User: The target is a lipoprotein from Paenibacillus.

Target sequence: MRTRLLQYSFIGMVVMLLAACSQTFPVKTASVTALSKELRELSPQVSSVRCSFTRPELTCRVNVSTDPDEQLLDSILEKVKAFSTLDHMDEIARKVHWNDHIWEIRLVIDQDRRPEQSQPYEYSASYYRYNINPAVQEVDAYQTWSRSN

Starting minibinder sequence: DEEEEELRELTPDEFQFFRRKLRRFLRRLARAGGPNSPEYRERVREFYRRNYRMLILYLRQLRRQQ

Folding the sequences together gives this model.
């Protein structure tokens, strides 16, 4: 009894750690590398592009040196929309060992040394549509983008 | 009885995903002025339109955990 209790406690702790772990993985597939190059070619304001996965969402963070105008924001968004194909997203899911489609891509455009009062610009698109019939998950496949800030 | 067969528990991944989304929304909403502001009302309307099923499931599950 005592030995089995210690074994169950250890196994329970390991399972809880695995289930509770929300790790962030950098994503450097060929498609992300190409996206990064395209975005930096849009403007010298684009200082870095990094994509990372925190299950079940992909975040691509674009840092800019000065506050971007709406034309630059639109250009960045259009490149990220073109990047967000099922093939690219499913390849990323496989690389990060996520056993589903990526549920959401977030594009975050942030200014280096941003004033505390300002907010980054943020856009997102999802794979599933979660709003009509929970027994049937409808698919959007990243087609519908919204701006959240 | 108010728990319809269509309304299920969120998985841990769904729960944490929606919690992050909701937290981001609330933070931005706090900067939109008060409830009488057109920007505030538009942000709430859009968030509800896109997320209301997840919001219902999340709030139900949160109540049961408390």
């Amino acid at each position: 009894m005592r030995t089995r209790l210690l074994q169950y406690s250890f196994i329970g702790m390991v399972v809880m750690l695995l289930a509770a772990c929300s790790q962030t993985f950098p994503v450097k597939t060929a498609s992300v590398t190409a996206l990064s190059k395209e975005l930096r070619e849009l403007s010298p304001q684009v200082s870095s592009v990094r994509c990372s996965f925190t299950r079940p969402e992909l975040t691509c963070r674009v840092n800019v040196s000065t506050d971007p105008d709406e034309q630059l924001l639109d250009s960045i968004l259009e490149k990220v929309k073109a990047f967000s194909t099922l093939d690219h997203m499913d390849e990323i899911a496989r690389k990060v060992h996520w056993n589903d489609h990526i549920w959401e891509i977030r594009l975050v455009i942030d200014q280096d040394r941003r004033p505390e009062q300002s907010q980054p610009y943020e856009y997102s698109a999802s794979y599933y549509r979660y709003n009509i019939n929970p027994a049937v998950q409808e698919v959007d496949a990243y087609q519908t983008w919204s701006r959240s800030n | 009885d108010e728990e319809e067969e269509e309304l299920r528990e969120l998985t841990p991944d769904e729960f944490q995903f929606f919690r992050r989304k909701l937290r981001r929304f609330l933070r931005r909403l706090a900067r939109a002025g008060g409830p009488n502001s057109p920007e505030y009302r538009e942000r709430v309307r859009e968030f509800y339109r896109r997320n209301y099923r997840m919001l219902i499931l999340y709030l139900r599950q949160l109540r049961r955990q408390q």

Model: Every structure and effect on binding here is a computed prediction, presumably a reasonable guess, but not a measurement.

User: Evaluate binder mutations Arg24 to Glu and Arg28 to Gln together: better binder, worse binder, or equivalent?

Model: A far worse binder is predicted. In the binder's first helix, Arg24 forms a salt bridge with target Glu57, while Arg28 forms one with target Glu122 and hydrogen bonds to the backbone of target Ser148. The candidate cannot be placed confidently on the target. Reversing one positive charge and removing another probably spoils the match to these acidic residues, though the two effects can't be separated.

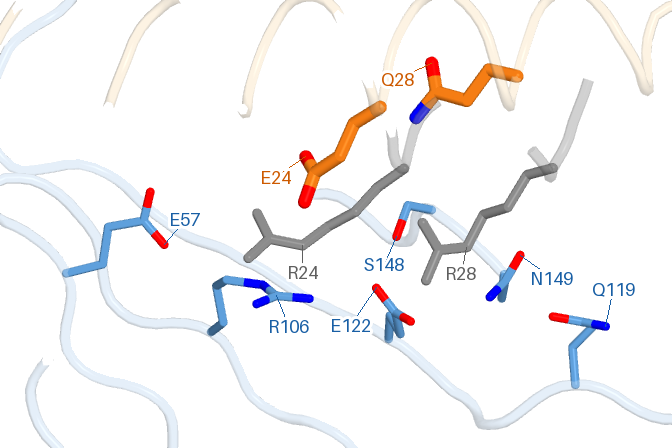
Binder Arg24 to Glu and Arg28 to Gln near target Glu57, Arg106, Glu122 and Ser148, with old side chains gray, new ones orange and target residues blue. In every panel, a dashed line is a polar contact in that particular model; a bond that most other predictions lack is treated as absent in the text.

User: Tell me whether Arg20 to Lys with Arg31 to Gly affects how the binder binds the target.

Model: It doesn't appear to in the prediction. In the first helix, Arg20 pairs with target Glu57 and hydrogen bonds to the backbone of target Arg55, and Arg31 rests against target Gln119. Both replacements only graze the target. New contacts from the binder's second helix to target Asn131, Pro134 and Asn149 may compensate. The starting sequence remains the best design so far.

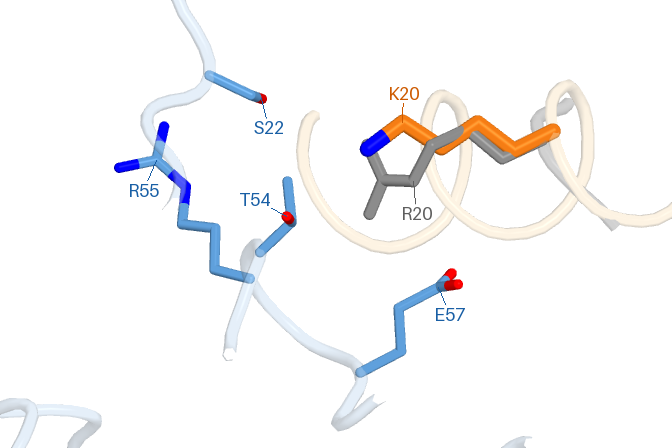
Binder Arg20 to Lys near target Thr54, Arg55 and Glu57, with the old binder laid onto the new pose.

User: I only have budget for variants that improve binding. Does binder Glu14 to Val qualify?

Model: It doesn't; predicted binding is flat. Either side chain lies against target Trp103 from the first helix, although neighbouring binder Asp13 loses its contact with that ring. The negative charge at position 14 seems dispensable.

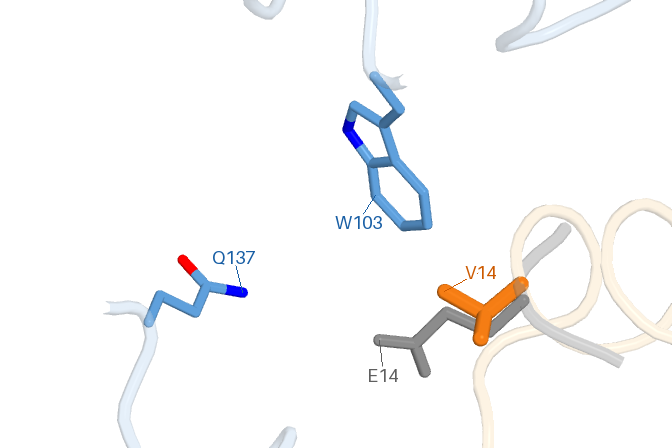
Binder Glu14 to Val beside target Trp103 and Gln137.

User: Would you expect binder Phe17 to Met with Lys21 to Tyr to destabilise the complex?

Model: Yes, it is predicted to be greatly destabilised. Phe17, in the first helix, nestles among target Pro56, Glu57, Trp103 and Glu104, and Lys21, a turn along, makes a salt bridge with that same Glu104. No reliable bound arrangement emerges for the candidate. Losing the flat ring, the charge pair or both could be responsible.

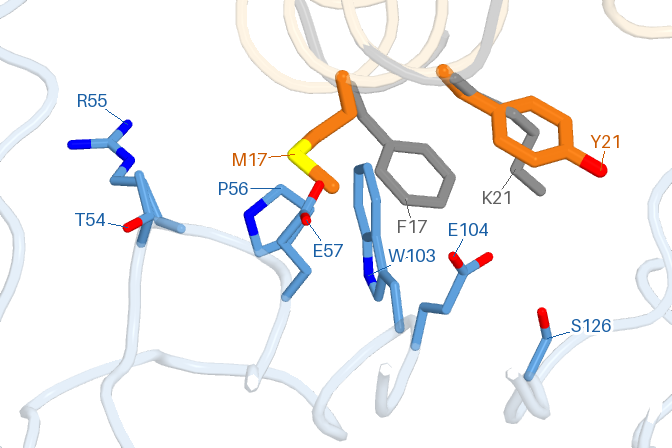
Binder Phe17 to Met and Lys21 to Tyr, laid onto the earlier pose, near target Pro56, Glu57, Trp103 and Glu104.

User: Evaluate binder Phe17 to Arg with Arg28 to Thr: better, worse, or equivalent?

Model: Far worse, by the prediction, with no dependable placement on the target. Arginine puts a charge where the ring fits against target Pro56 and Trp103, and threonine is short and neutral, so it cannot replace the salt bridge to target Glu122. Either mutation might account for the drop.

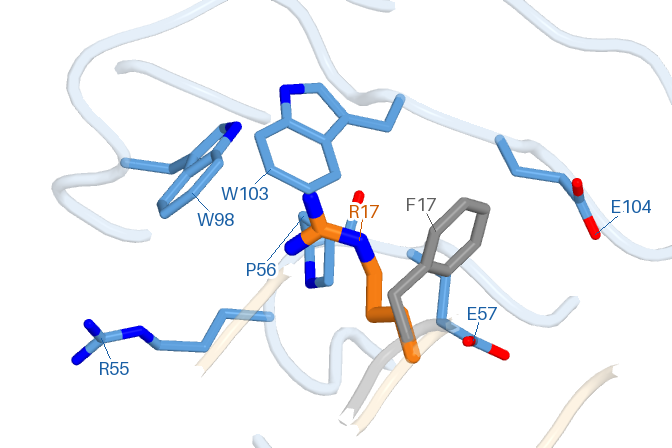
Binder Phe17 to Arg, laid onto the earlier pose, near target Pro56, Glu57, Trp103 and Glu104.

User: Tell me whether binder Glu6 to Ser affects binding.

Model: It doesn't appear to; modelled binding is about the same. Glu6 sits in the loop before the first helix and touches target Pro134. Serine makes no lasting contact, which suggests that this touch contributes little.

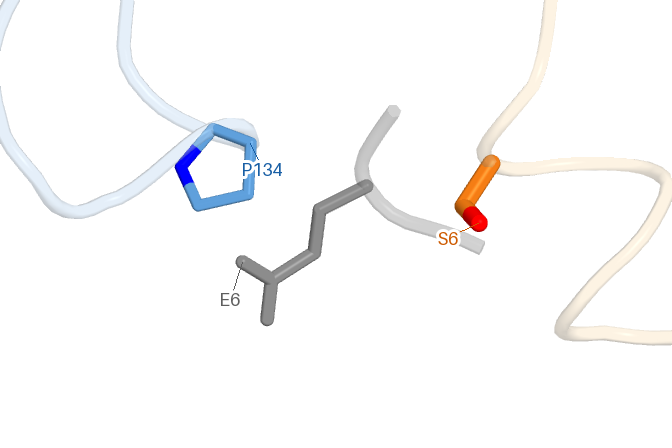
Binder Glu6 to Ser near target Pro134.

User: I can only pay for improved binding. Does binder Arg24 to Ile qualify?

Model: It doesn't; predicted binding falls sharply. Arg24 pairs with target Glu57 while lying against the like-charged target Arg106. Isoleucine would remove any repulsion, but also the salt bridge, and the binder's position becomes uncertain. This single mutation suggests that the arginine gives much more than it costs.

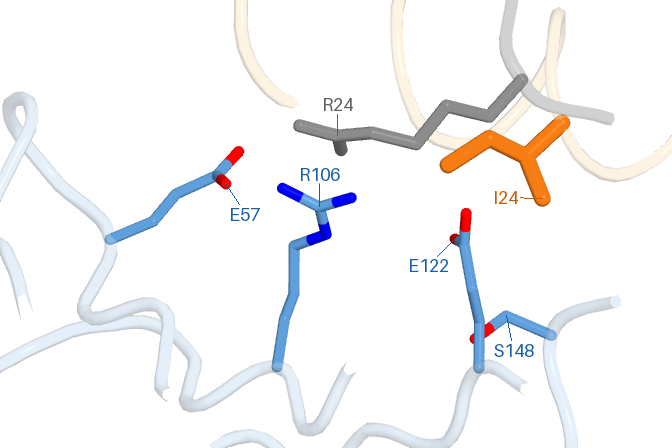
Binder Arg24 to Ile near target Glu57, Arg106, Glu122 and Ser148.

User: Would you expect binder Glu14 to Lys to destabilise the complex?

Model: Yes, a less stable complex is predicted, with no clear binding geometry. Since valine is tolerated against target Trp103, losing the acid is an unlikely cause. Adding a positive charge to an already basic helix may be the trouble, but the contacts don't establish that.

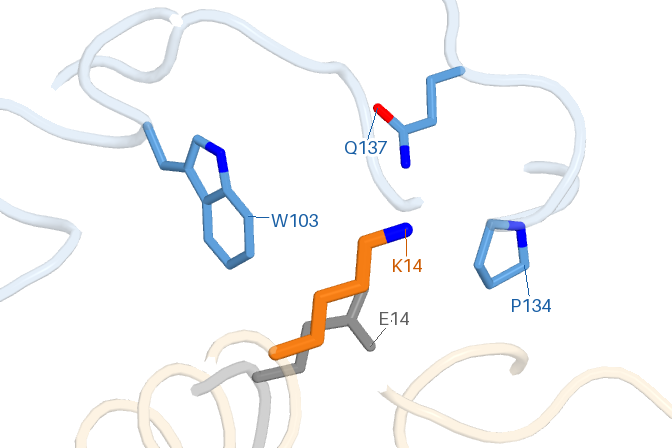
Binder Glu14 to Lys near target Trp103, Pro134 and Gln137.

User: Evaluate Arg24 to His: better binder, worse binder, or equivalent?

Model: A far worse binder is expected, again without a trustworthy placement. Histidine is polar, but it is shorter than arginine and mostly neutral, so it probably cannot reproduce the salt bridge to target Glu57. Glutamate and isoleucine likewise lack that reach and positive charge.

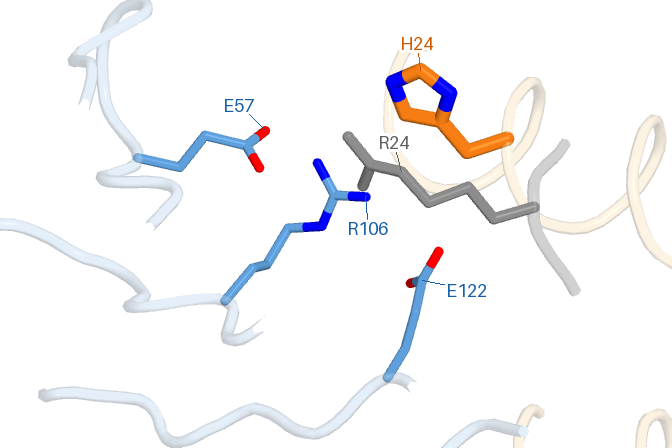
Binder Arg24 to His near target Glu57, Arg106 and Glu122.

User: Tell me whether binder Glu6 to Trp with Arg43 to Met affects binding.

Model: Not noticeably, as modelled. Trp6 touches target Pro134 as glutamate does. In the second helix, Met43 gives up the arginine's hydrogen bond to the backbone of target Ser148, while binder Tyr52 gains contact with target Ile132. These changes may be minor or may cancel, and neither mutation is kept.

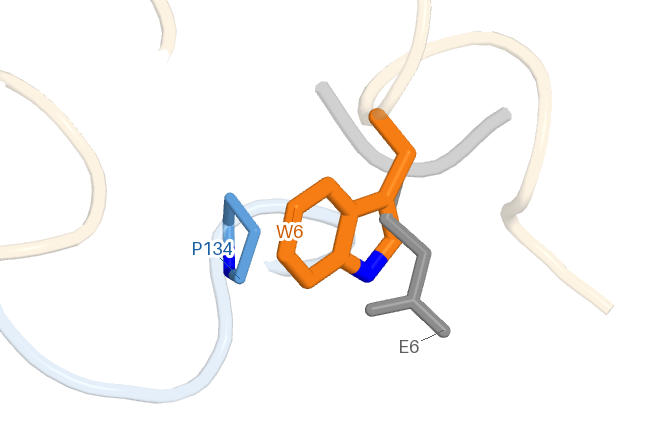
Binder Glu6 to Trp beside target Pro134.

User: My budget covers only gains in binding. Does binder Arg53 to Phe qualify?

Model: It qualifies; predicted binding goes up. Arg53, in the second helix, touches target Asn131 and Pro134. Phenylalanine lies along the whole target stretch of Asn131, Ile132, Asn133 and Pro134. Backbone hydrogen bonds also appear, from binder Phe53 and Met54 to target Tyr130 and from binder Arg50 to target Asn131. The ring plausibly suits the nonpolar parts of this stretch and lets the backbones settle together. This candidate becomes the best design so far.

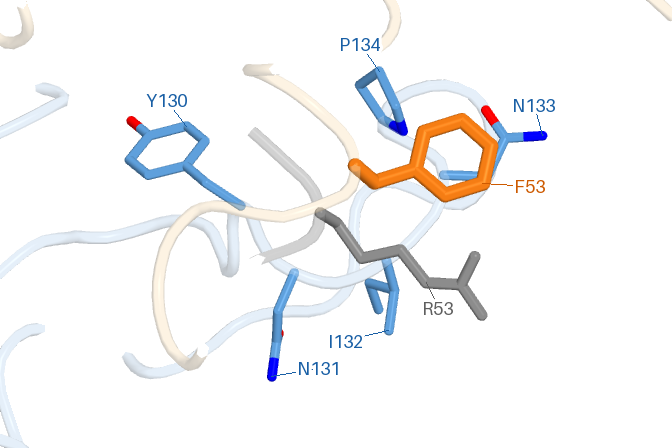
Binder Arg53 to Phe beside target Tyr130, Asn131, Ile132, Asn133 and Pro134.

User: Would you expect adding binder Lys21 to Arg and Arg49 to Ile to destabilise that complex?

Model: Yes, the computed complex is less stable. Arg21 keeps the salt bridge to target Glu104, and adds a hydrogen bond to target Ser126 and contact with target Tyr130. Ile49, in the second helix, retains the bond from its backbone to target Asn131. The contacts don't explain the decline, and neither mutation is carried forward.

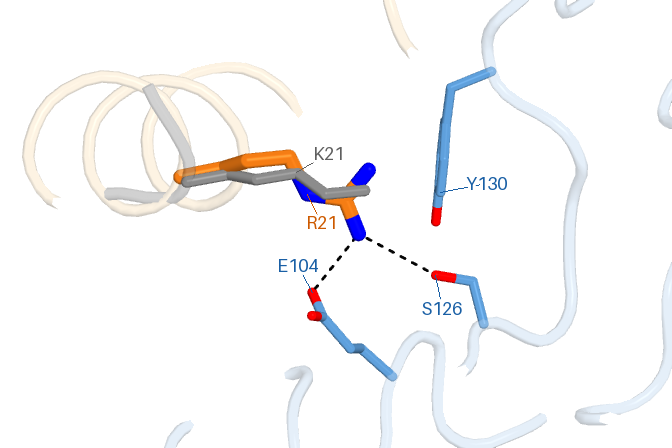
Binder Lys21 to Arg near target Glu104, Ser126 and Tyr130.

User: Evaluate binder Glu14 to Val with Gly34 to Pro: better, worse, or equivalent?

Model: A far better binder is predicted. Position 14 stays against target Trp103, while position 34, in the loop between the helices, has no persistent target contact before or after. Binder Lys21 and Asn51 now meet target Tyr130, and binder Tyr52 meets target Asn131, though binder Asp13 loses target Trp103.

Proline restricts the backbone far more than glycine and may help hold the helices in position. Valine alone makes no difference in the starting design, which points to proline or the combination, but proline is not tested alone. Both join Phe53 in the best design so far.

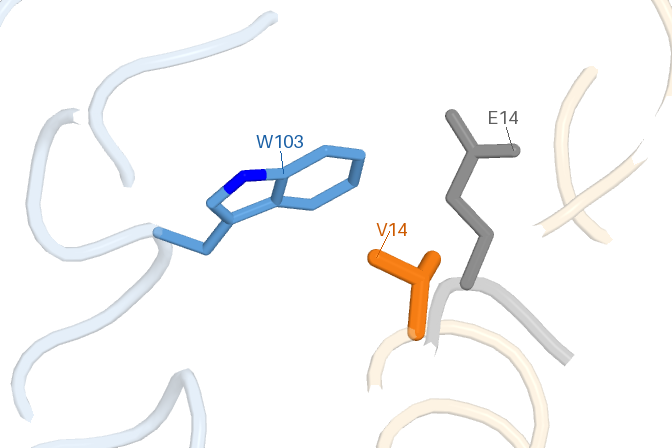
Binder Glu14 to Val beside target Trp103.

User: Tell me whether binder Glu6 to Leu with Phe17 to Leu affects binding.

Model: It seems to: predicted binding weakens greatly. Glu6 has no regular contact in the best design so far, and Leu6 only brushes target Pro134. Leu17 keeps target Pro56 and Glu57 but loses the ring's contacts with target Glu104 and Tyr130. The binder shifts, and its Arg49 and Arg50 lose their backbone hydrogen bonds to target Asn131. This pair doesn't reveal which mutation is responsible.

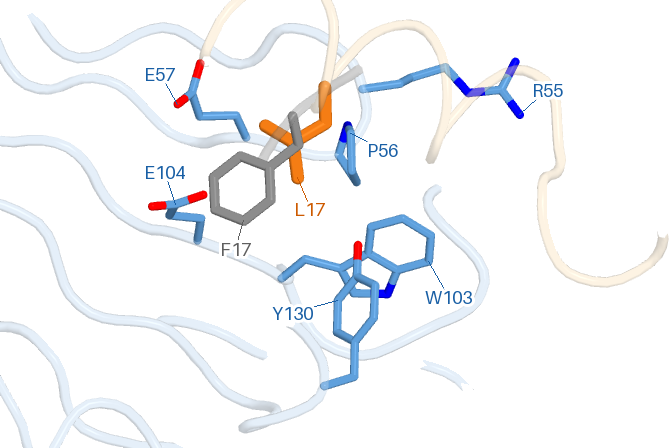
Binder Phe17 to Leu near target Pro56, Glu57, Glu104 and Tyr130.

User: If I fund only better binding, does binder Glu9 to Ser qualify?

Model: It doesn't; computed binding drops steeply. Neither residue holds on to the target from this position in the opening loop, yet binder Lys21 and Asn51 lose their packing with target Tyr130, as does binder Tyr52 with target Asn131. Binder Gln16 gains a hydrogen bond to the backbone of target Ala19. The effect looks indirect, and its cause is unclear.

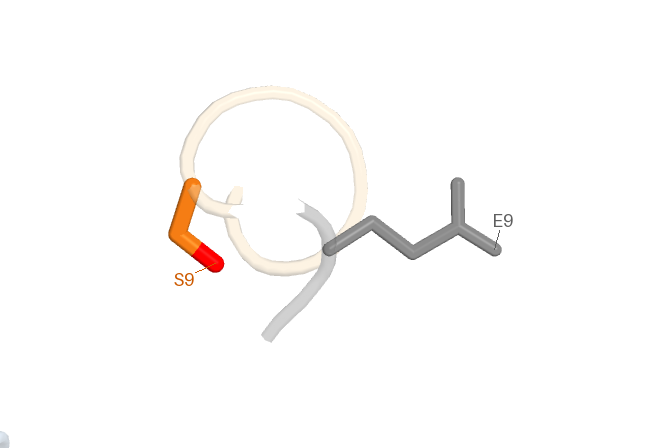
Binder Glu9 to Ser, with the old binder laid onto the new pose and no target residue close enough to draw.

User: Would you expect binder Phe18 to Gln to destabilise the complex?

Model: Yes, severe destabilisation is predicted. Neither side chain consistently touches the target from this first-helix position. Still, the binder moves, its Phe17 and Lys21 leave target Tyr130, and its Arg50 loses the backbone bond to target Asn131. Phe18 may support the binder's own packing in a way that polar glutamine cannot.

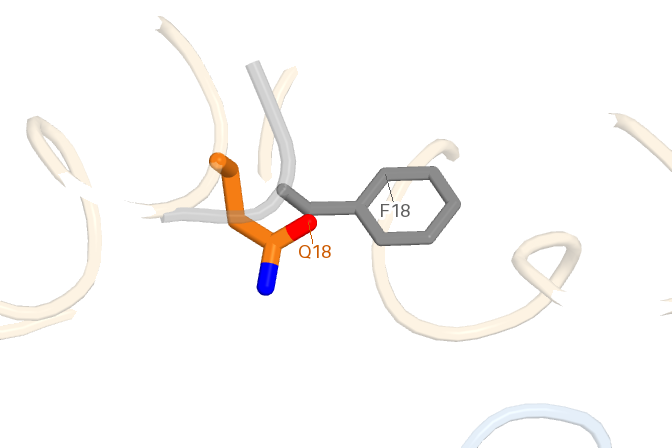
Binder Phe18 to Gln, with no target residue near enough to show.

User: Evaluate Tyr52 to Pro: better binder, worse binder, or equivalent?

Model: A far worse binder, according to the prediction. Tyr52 lies against target Asn131 and hydrogen bonds to its backbone, whereas the candidate has no convincing bound position. Proline removes that side chain and lacks the amide hydrogen a helix needs, so it probably distorts the part of the second helix that meets the target loop.

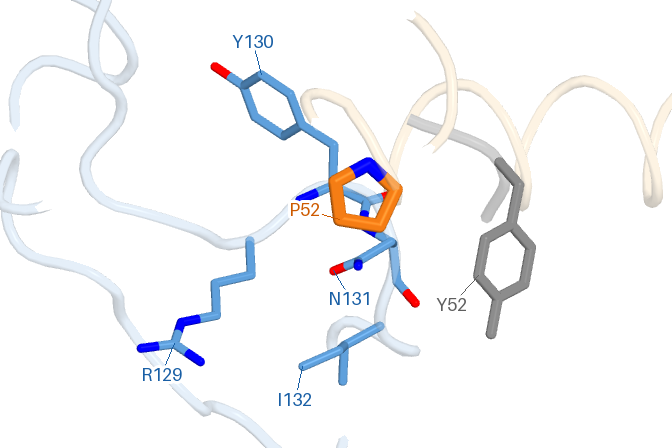
Binder Tyr52 to Pro, laid onto the earlier pose, near target Arg129, Tyr130, Asn131 and Ile132.

User: Tell me whether binder Phe17 to Leu on its own affects binding.

Model: It doesn't appear to; expected binding is about level, so Phe17 stays. Leucine keeps target Pro56 and Glu57 and trades target Glu104 and Tyr130 for Trp103. Binder Lys21 and Phe18 pick up packing with those two lost partners, perhaps compensating, while binder Arg28 loses its hydrogen bond to target Ser148. The large drop with both leucines therefore seems to come from Leu6 or the combination.

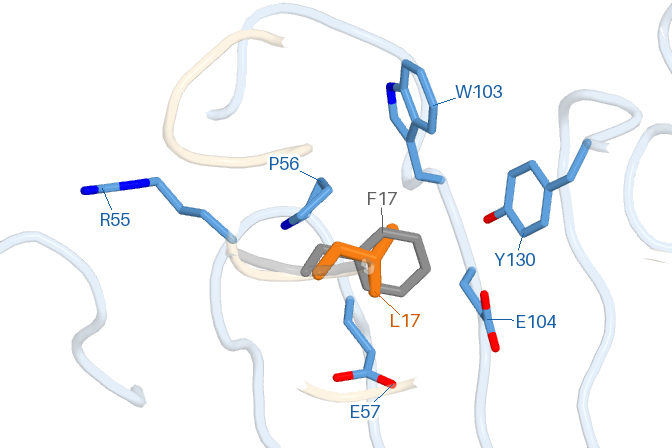
Binder Phe17 to Leu near target Pro56, Glu57, Trp103, Glu104 and Tyr130.

User: I only have budget for improved binding. Does binder Glu5 to Ala qualify?

Model: It doesn't; predicted binding goes far down. Neither residue engages the target steadily from the opening loop, but binder Lys21 loses target Tyr130, and binder Arg49 and Arg50 lose their backbone bonds to target Asn131. The acidic loop might help balance the binder's many arginines, though the target contacts can't confirm this.

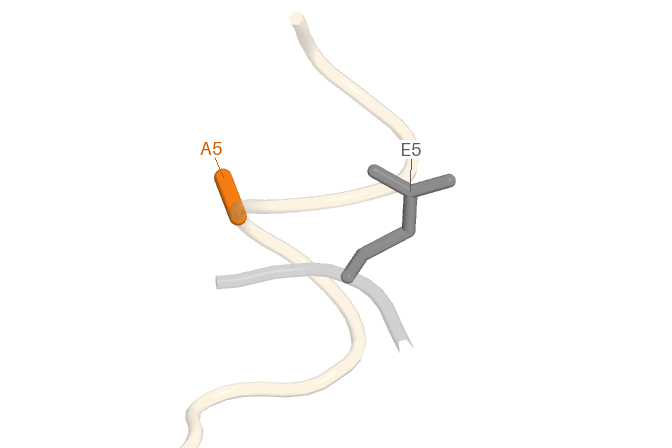
Binder Glu5 to Ala, with the old binder laid onto the new pose and no target residue within drawing range.

User: Which design is best overall?

Model: The one carrying Glu14 to Val, Gly34 to Pro and Arg53 to Phe. It is predicted to bind far better than the start, with a confidently modelled interface.

Final sequence: DEEEEELRELTPDVFQFFRRKLRRFLRRLARAGPPNSPEYRERVREFYRRNYFMLILYLRQLRRQQ

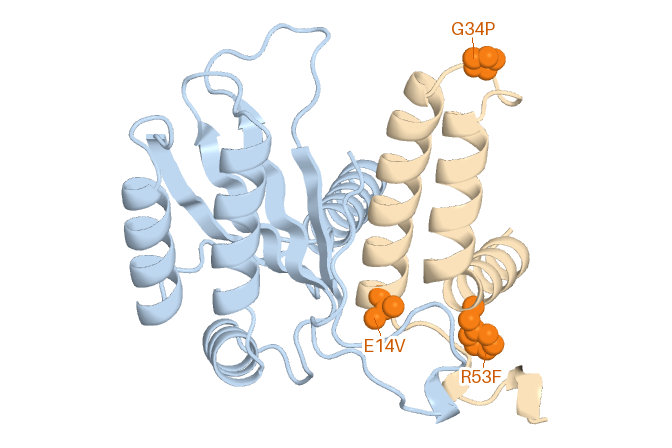
The whole final complex, with the target pale blue, the binder pale orange and the side chains of binder Val14, Pro34 and Phe53 as orange spheres.

User: What does this target want from a binder?

Model: The predictions favor long, positive side chains on the first helix, facing the target's acids: binder Arg20 and Arg24 at target Glu57, binder Lys21 at target Glu104, and binder Arg28 at target Glu122. The case is clearest for Arg24. Lys21 and Arg28 are changed only in pairs, and position 20 accepts lysine in the one pair tried. Binder position 17 suits a hydrophobic residue, phenylalanine or leucine, against target Pro56, and position 14 takes valine or glutamate against target Trp103.

On the second helix, they favor phenylalanine at 53 along target Asn131 to Pro134, with binder residues 49 to 54 placed to hydrogen bond with target Tyr130 and Asn131. Proline at binder position 34 is favored together with Val14.

In the binder, they disfavor replacing Arg24, or putting lysine at 14 or proline at 52. They also favor keeping Glu5, Glu9 and Phe18, whose tested replacements sharply weaken predicted binding even though these residues make no steady contact with the target.